The starting design was a nanobody set against the protein component of ribonuclease P from Hyphomicrobiales.

Target: MERLLRRRDFLSAAKGRFVPQAGVLLQGRDRADDAPPRVGFTCTKKLGNAVARNRIRRRIKEAARLVMADVARPGFDYVLIGREASKTRAFEALKKDIISAVSKLHATPGVGDTRTKR

Starting nanobody: QVQLVESGGGLVQAGGSLRLSCAASGSDADLLNLGWYRQAPGKQRELVAAISGSGSTYYADSVKGRFTLSRDNAKNTVYLQMNSLKPEDTAVYYCNVLGIDDYWGQGTQVTVSS

The predicted pose of the binder on its target:
Amino acid sequence: MERLLRRRDFLSAAKGRFVPQAGVLLQGRDRADDAPPRVGFTCTKKLGNAVARNRIRRRIKEAARLVMADVARPGFDYVLIGREASKTRAFEALKKDIISAVSKLHATPGVGDTRTKR
Amino acid sequence: QVQLVESGGGLVQAGGSLRLSCAASGSDADLLNLGWYRQAPGKQRELVAAISGSGSTYYADSVKGRFTLSRDNAKNTVYLQMNSLKPEDTAVYYCNVLGIDDYWGQGTQVTVSS
């Protein structure tokens, strides 16, 4: 799974659709291409000290590593955003949150879905 | 380039209302997903509410039913209407772009007296 790393790409994802879950927030953006999916991770510097933030990032990254290949689609950028609850949510629940968020993103067409078939 | 300007904080009695504004400007500011966060004394900053460019919303359980987000896309401005305010809502409130940790300002103080 390719990583989304550049600030401009995170800004573009912040114009996409978002899907909240108990343990993470998901943003998704249709790039309108066929390139492989990319996944970015953010955790606000204000969610705690550096130890707490690193734990949140590690947990979300590992959960995503285990599940994103099964649910991600070509042509999409995904951003997983850490929340306060990300610190203490059970790891299996984090995995289910990610799966559910991506499923909901793709089940409901939104503003970010600009591809219209005739 | 994105700039965010927060306003609307103040002192209000319990049961009262305030409306916060977050105005976005700059070349990349159109239709951003924006979040309101708060930090109460002795607590960590938490996401309170978020709104997408298309108007989809999220509310934390502690404010659901009392706080309402809206947006005026012609002005690139998001409003947080806070009703039925409680002393527990006392905090500094911040607006930021979802998923990006770059645009934190000074915030706006909301104080709810009993």

Numbering is sequential along each chain, with no antibody scheme. All structures and outcomes here were computed and may not reflect real binding.

The nanobody's CDR1 and CDR3 lay against a target helix bearing R7, F10, L11, A14 and K15, while CDR2 covered target F18 on a neighboring strand. Binder D101 reached across to target T44 and K45. Each candidate was compared with the incumbent, the best design so far.

## Candidate 1

The swaps were S to Q at position 54 and L to Y at position 98. S54 had no steady contact, while L98 rested on target F18 and hydrogen-bonded through its backbone to target Q27. The pair was predicted to weaken binding. Q54 bonded to the target's K15 backbone and Y98 traded F18 for L25, while binder N33 lost its bond to target Q27. The larger ring may have disturbed its neighbors.

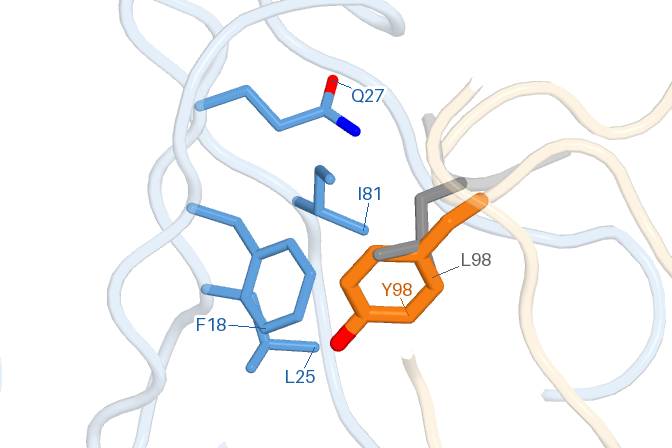
L to Y at position 98 near target F18, L25, Q27 and I81, with the old side chain gray, the new orange and the target blue. Only one of the repeated predictions is pictured each time, with dashes for its possible hydrogen bonds; the text counts only contacts that most of the models share.

## Candidate 2

D to E at position 102 came with Y to S at position 103. Both old residues held target R7, by a salt bridge and a hydrogen bond respectively. Predicted binding was about unchanged, so the incumbent stayed. S103 only grazed R7, but E102 kept the salt bridge, which may have been enough.

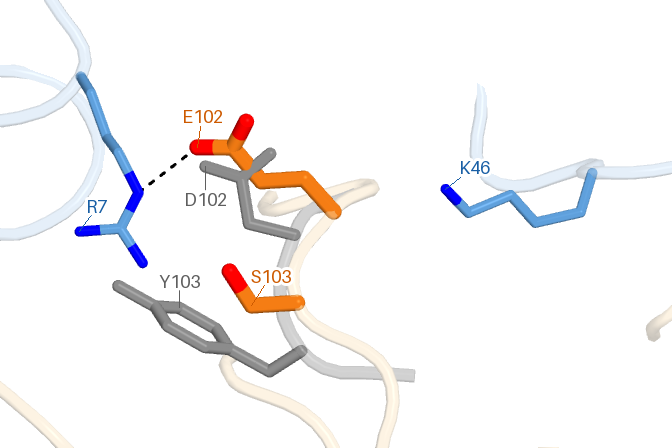
D to E at position 102 and Y to S at position 103, with target R7 and K46.

## Candidate 3

A to N at position 50 and S to L at position 52 replaced small residues lying against target F18. This candidate was far inferior by the score and could not be placed reliably. Larger side chains probably left too little room for the target's ring.

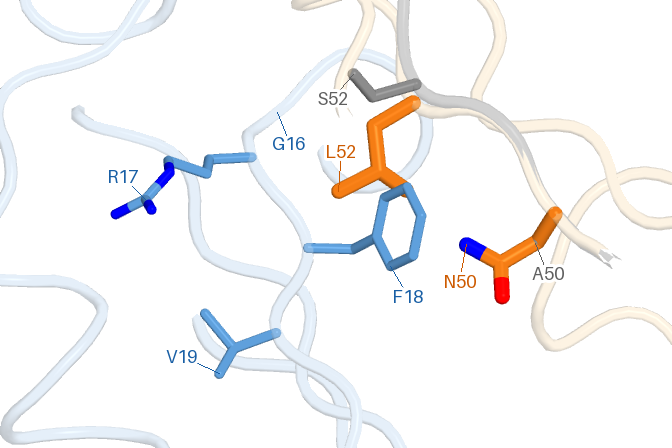
A to N at position 50 and S to L at position 52, overlaid on the incumbent's pose by target G16, R17, F18 and V19.

## Candidate 4

Here the swaps were S to D at the contact-free position 54 and I to L at position 100, which sat on target F10 and L11. The score hardly moved, and neither was kept. D54 found no steady partner, and L100 covered the same greasy patch, as suits a similar aliphatic side chain.

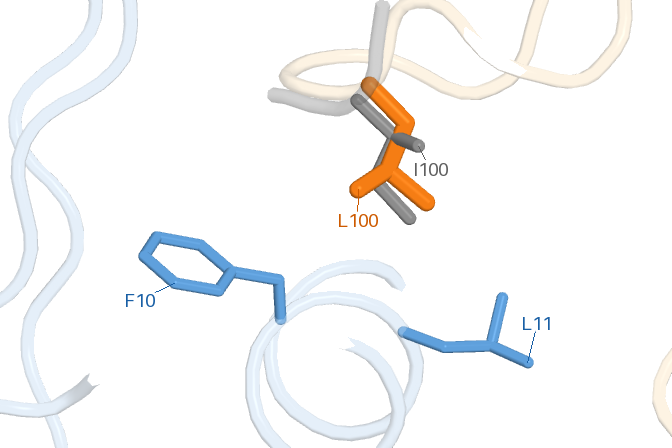
I to L at position 100 beside target F10 and L11.

## Candidate 5

L to I at position 32, which touched target L11 and K15, was paired with S to L at position 52, beside target F18. Together they were predicted to weaken binding greatly, and no trustworthy pose emerged. The recurrence of L52 suggested crowding at F18, though the branching of I32 could also have mattered.

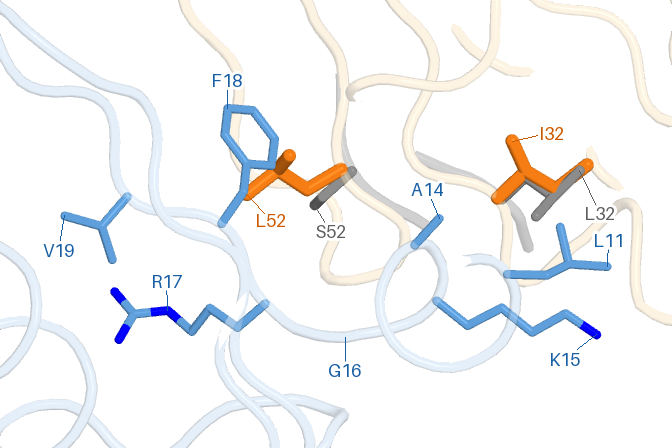
L to I at position 32 and S to L at position 52, overlaid on the incumbent's pose near target L11, K15 and F18.

## Candidate 6

This candidate combined I to V at position 100, over target F10 and L11, with Y to S at position 103, bonded to target R7. It scored about level with the incumbent, which remained. Both new residues kept those contacts, suggesting that neither position needed its full bulk.

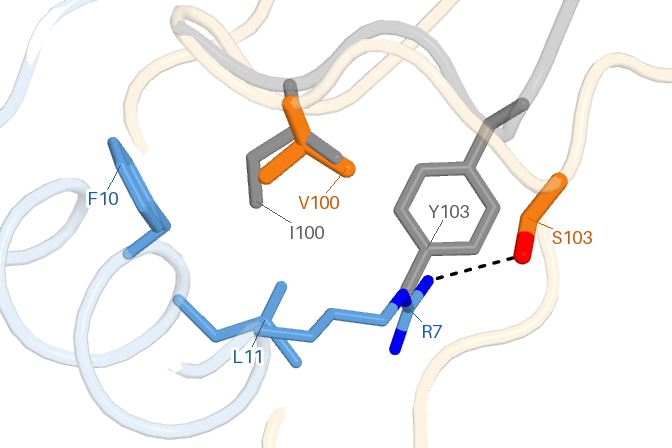
I to V at position 100 and Y to S at position 103, with target R7, F10 and L11.

## Candidate 7

D to S at position 30 accompanied S to R at position 54. D30 only brushed target K15, and S54 had no steady partner. The result was superior by the score and became the incumbent. S30 still only brushed K15 and R54 made no lasting contact, so the contacts did not explain the gain.

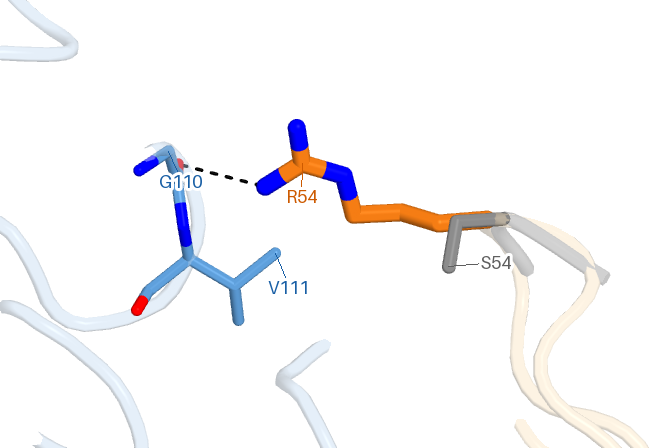
S to R at position 54, with target G110 and V111.

## Candidate 8

The swaps were D to G at position 28 and I to T at position 51. D28 leaned on target L11 and made a backbone hydrogen bond to target K15, while I51 had no steady contact. Binding was predicted to weaken. G28 kept the bond but lost L11, and T51 grazed target F18. Glycine may have loosened CDR1, or threonine may have supported CDR2 less well.

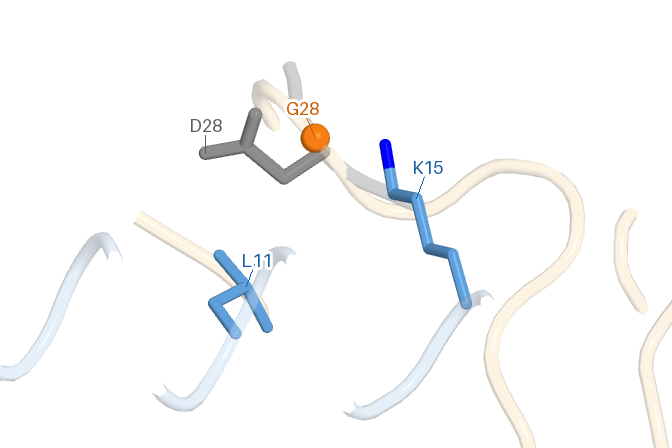
D to G at position 28 near target L11 and K15.

## Candidate 9

D to E at position 28, next to target L11 and K15, came with L to F at position 98, whose backbone bonded to target Q27. The candidate was inferior by the score. Yet E28 formed a salt bridge with K15, and F98 kept its bond while pressing on target F18, L25 and I81. Added contacts did not guarantee a better fit, and the ring may have been too bulky.

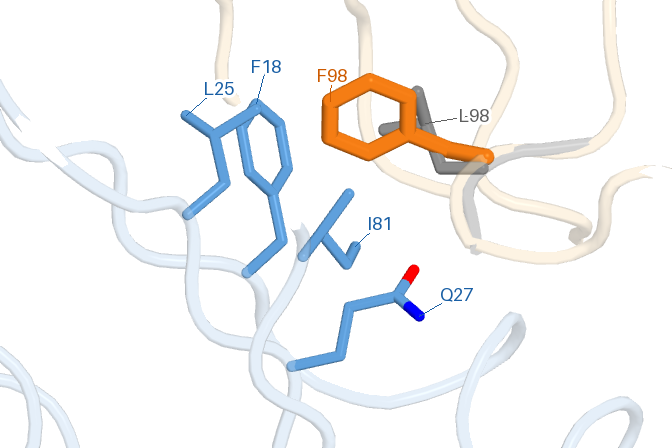
L to F at position 98 among target F18, L25, Q27 and I81.

## Candidate 10

L to G at position 31, which skimmed target A14 and K15, was tried with L to F at position 98, backbone-bonded to target Q27. These swaps were predicted to weaken binding. G31 stayed peripheral, F98 met target F18 and L25, and binder W104 lost target K46. Every aromatic at 98 had now lost, pointing to a preference for leucine, though none was tested alone.

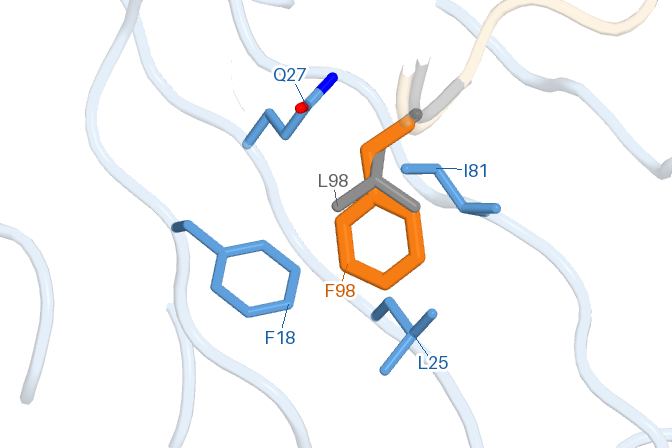
L to F at position 98, with target F18, L25, Q27 and I81.

## Candidate 11

The swaps were N to D at position 33 and S to Q at position 56. N33 hydrogen-bonded to target Q27 and the backbone of A14 and G16, while S56 grazed target F18. By the score, this was inferior. Q56 reached target R17, but D33 lost the side-chain bonds to A14 and G16. Aspartate lacks asparagine's amide hydrogens, which probably served the target's backbone carbonyls.

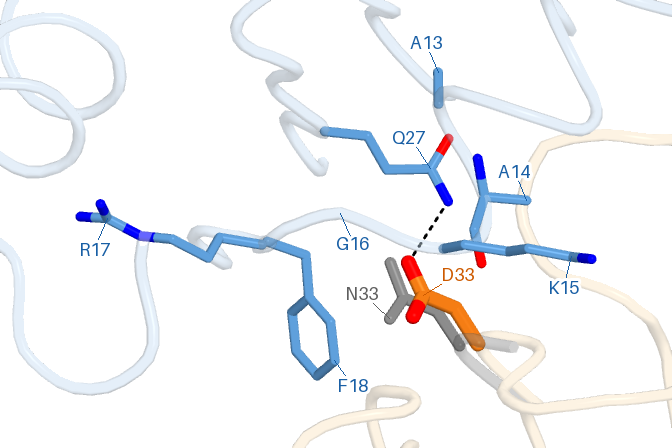
N to D at position 33 near target A14, G16 and Q27.

## Candidate 12

I to V at position 51, which had no steady contact, joined G to Y at position 99, whose backbone bonded to target T42. Predicted binding weakened sharply, and the complex had no dependable pose. The likelier cause was tyrosine crowding a spot where glycine let the loop approach closely.

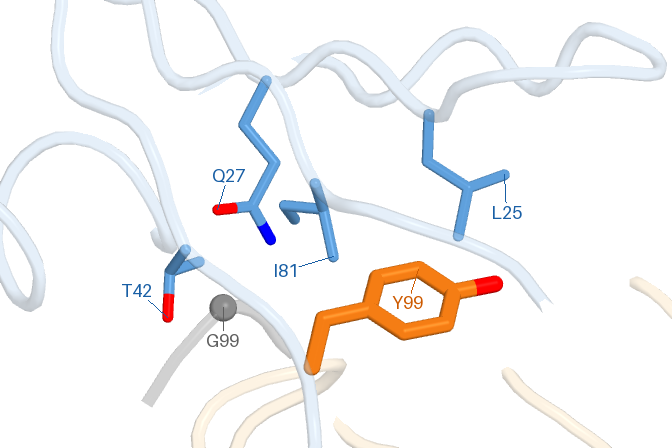
G to Y at position 99, with target L25, Q27, T42 and I81.

## Candidate 13

A to Y at position 50 faced target F18, and I to W at position 100 faced target F10 and L11. The candidate was far inferior by the score, with no reliable placement. Either large ring could have overfilled a site that had accommodated smaller aliphatic residues.

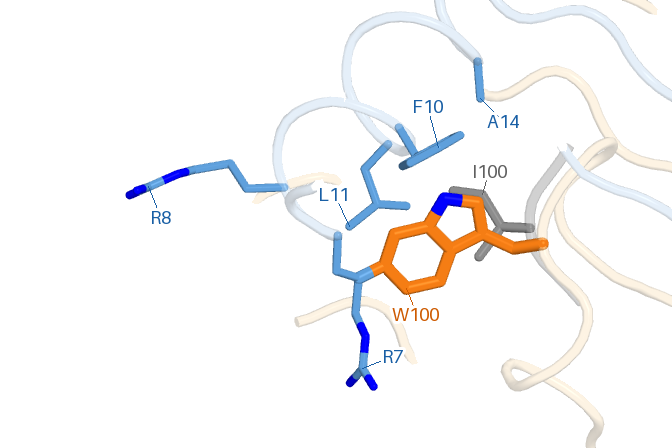
I to W at position 100 near target R7, F10, L11 and A14.

## Candidate 14

The swaps were D to Y at position 28 and L to F at position 32. D28 touched target L11 and backbone-bonded to K15, and L32 lay against K15. This pair was predicted to strengthen binding and was carried forward. Y28 kept only the backbone bond, while F32 spread across target L11, A14 and K15. Binder I100 also reached A14, though N33 lost target Q27. Fuller hydrophobic coverage of the helix plausibly helped.

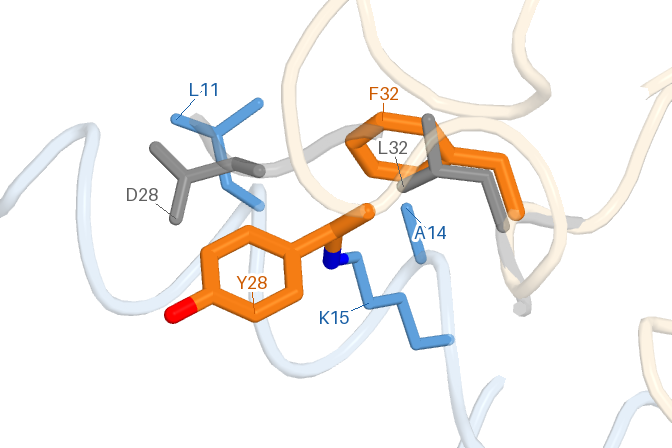
D to Y at position 28 and L to F at position 32, with target L11, A14 and K15.

## Candidate 15

A to T at position 50, against target F18, came with Y to F at position 103, which bonded to target R7 and touched L11. The outcome was far inferior by the score. F103, lacking a hydroxyl, kept only L11. T50 still met F18, but binder Y58 lost it. Since serine had been tolerated at 103 even with little R7 contact, crowding by T50 seemed the likelier cause.

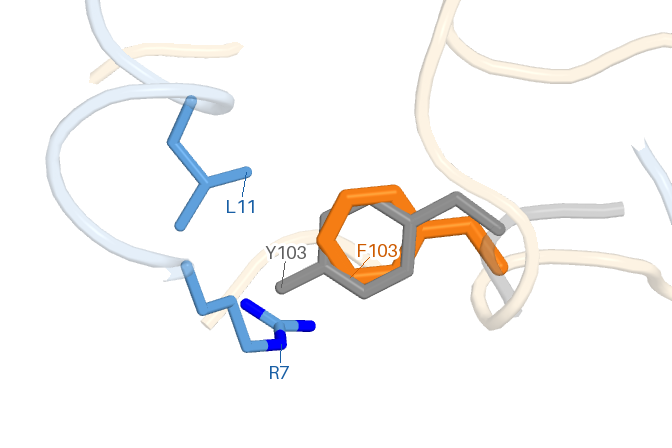
Y to F at position 103 beside target R7 and L11.

## Candidate 16

S to P at position 52, on target F18, was combined with G to K at position 99, which lightly touched target Q27, T42 and I81. Binding was predicted to weaken greatly, and the pose was uncertain. Proline may have distorted CDR2, and lysine, like tyrosine, probably lacked room at 99.

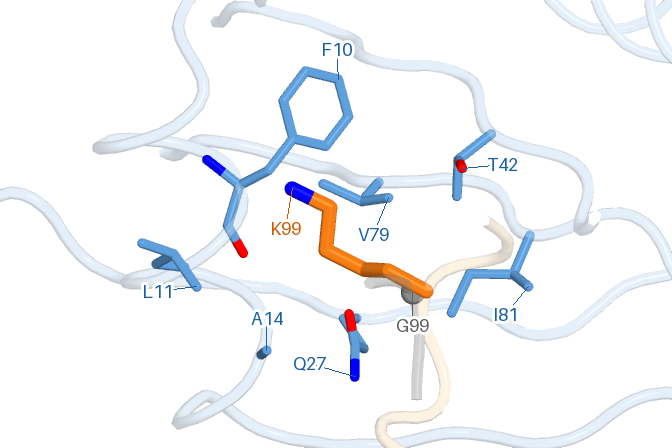
G to K at position 99, overlaid on the incumbent's pose near target Q27, T42 and I81.

## Candidate 17

The swaps were Y to E at position 28, backbone-bonded to target K15, and L to G at position 31, which skimmed target A14 and K15. The candidate proved superior by the score and was kept. Both positions retained their contacts, and binder S30 gained a backbone bond to K15, perhaps because glycine let the loop settle. E28 and G31 had each lost when paired with F98, adding to the suspicion of that ring, although the background had since changed.

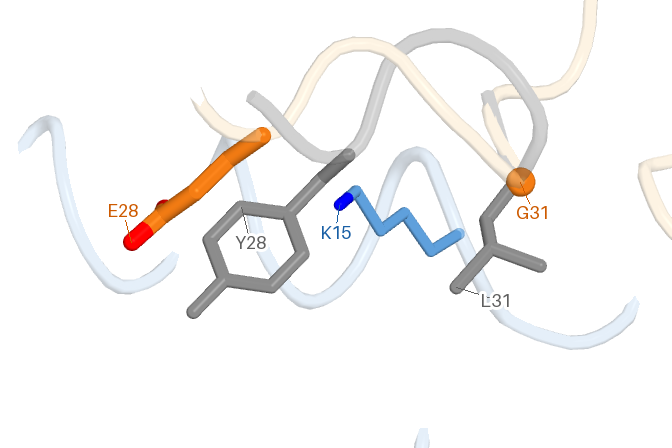
Y to E at position 28 and L to G at position 31, with target K15.

## What this target wants

Candidate 17 was the overall best, far superior to the start by the score and with a confidently predicted interface. It carried E28, S30, G31, F32 and R54.

Final nanobody: QVQLVESGGGLVQAGGSLRLSCAASGSEASGFNLGWYRQAPGKQRELVAAISGRGSTYYADSVKGRFTLSRDNAKNTVYLQMNSLKPEDTAVYYCNVLGIDDYWGQGTQVTVSS

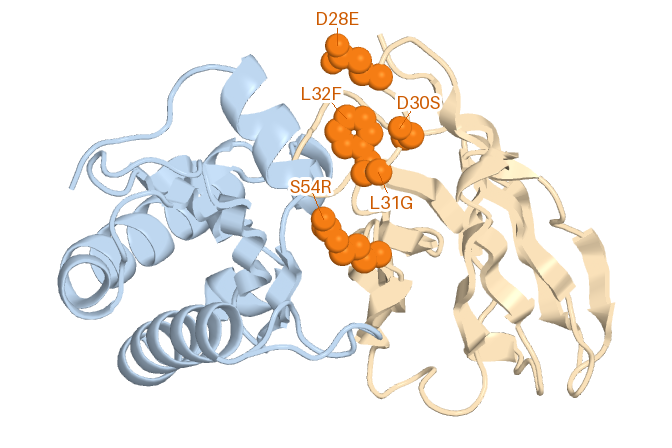
The final complex, with the target pale blue, the binder pale orange and the side chains changed from the start as orange spheres.

The predictions favored hydrophobic cover for the target's F10, L11 and A14, supplied by binder F32 and a medium aliphatic residue at 100. They favored an amide at binder 33 for the target's backbone, and a CDR1 whose own backbone reached target K15. An acid at binder 102 suited target R7, while 103 tolerated serine. Binder D101, bonded to target T44 and K45, and Y58, bonded to target R83, were never varied.

Near target F18 and Q27, the predictions favored keeping binder A50, S52, L98 and G99. They disfavored added bulk at those positions and an acid at 33. Because every swap came in a pair, these single-position preferences remain inferences.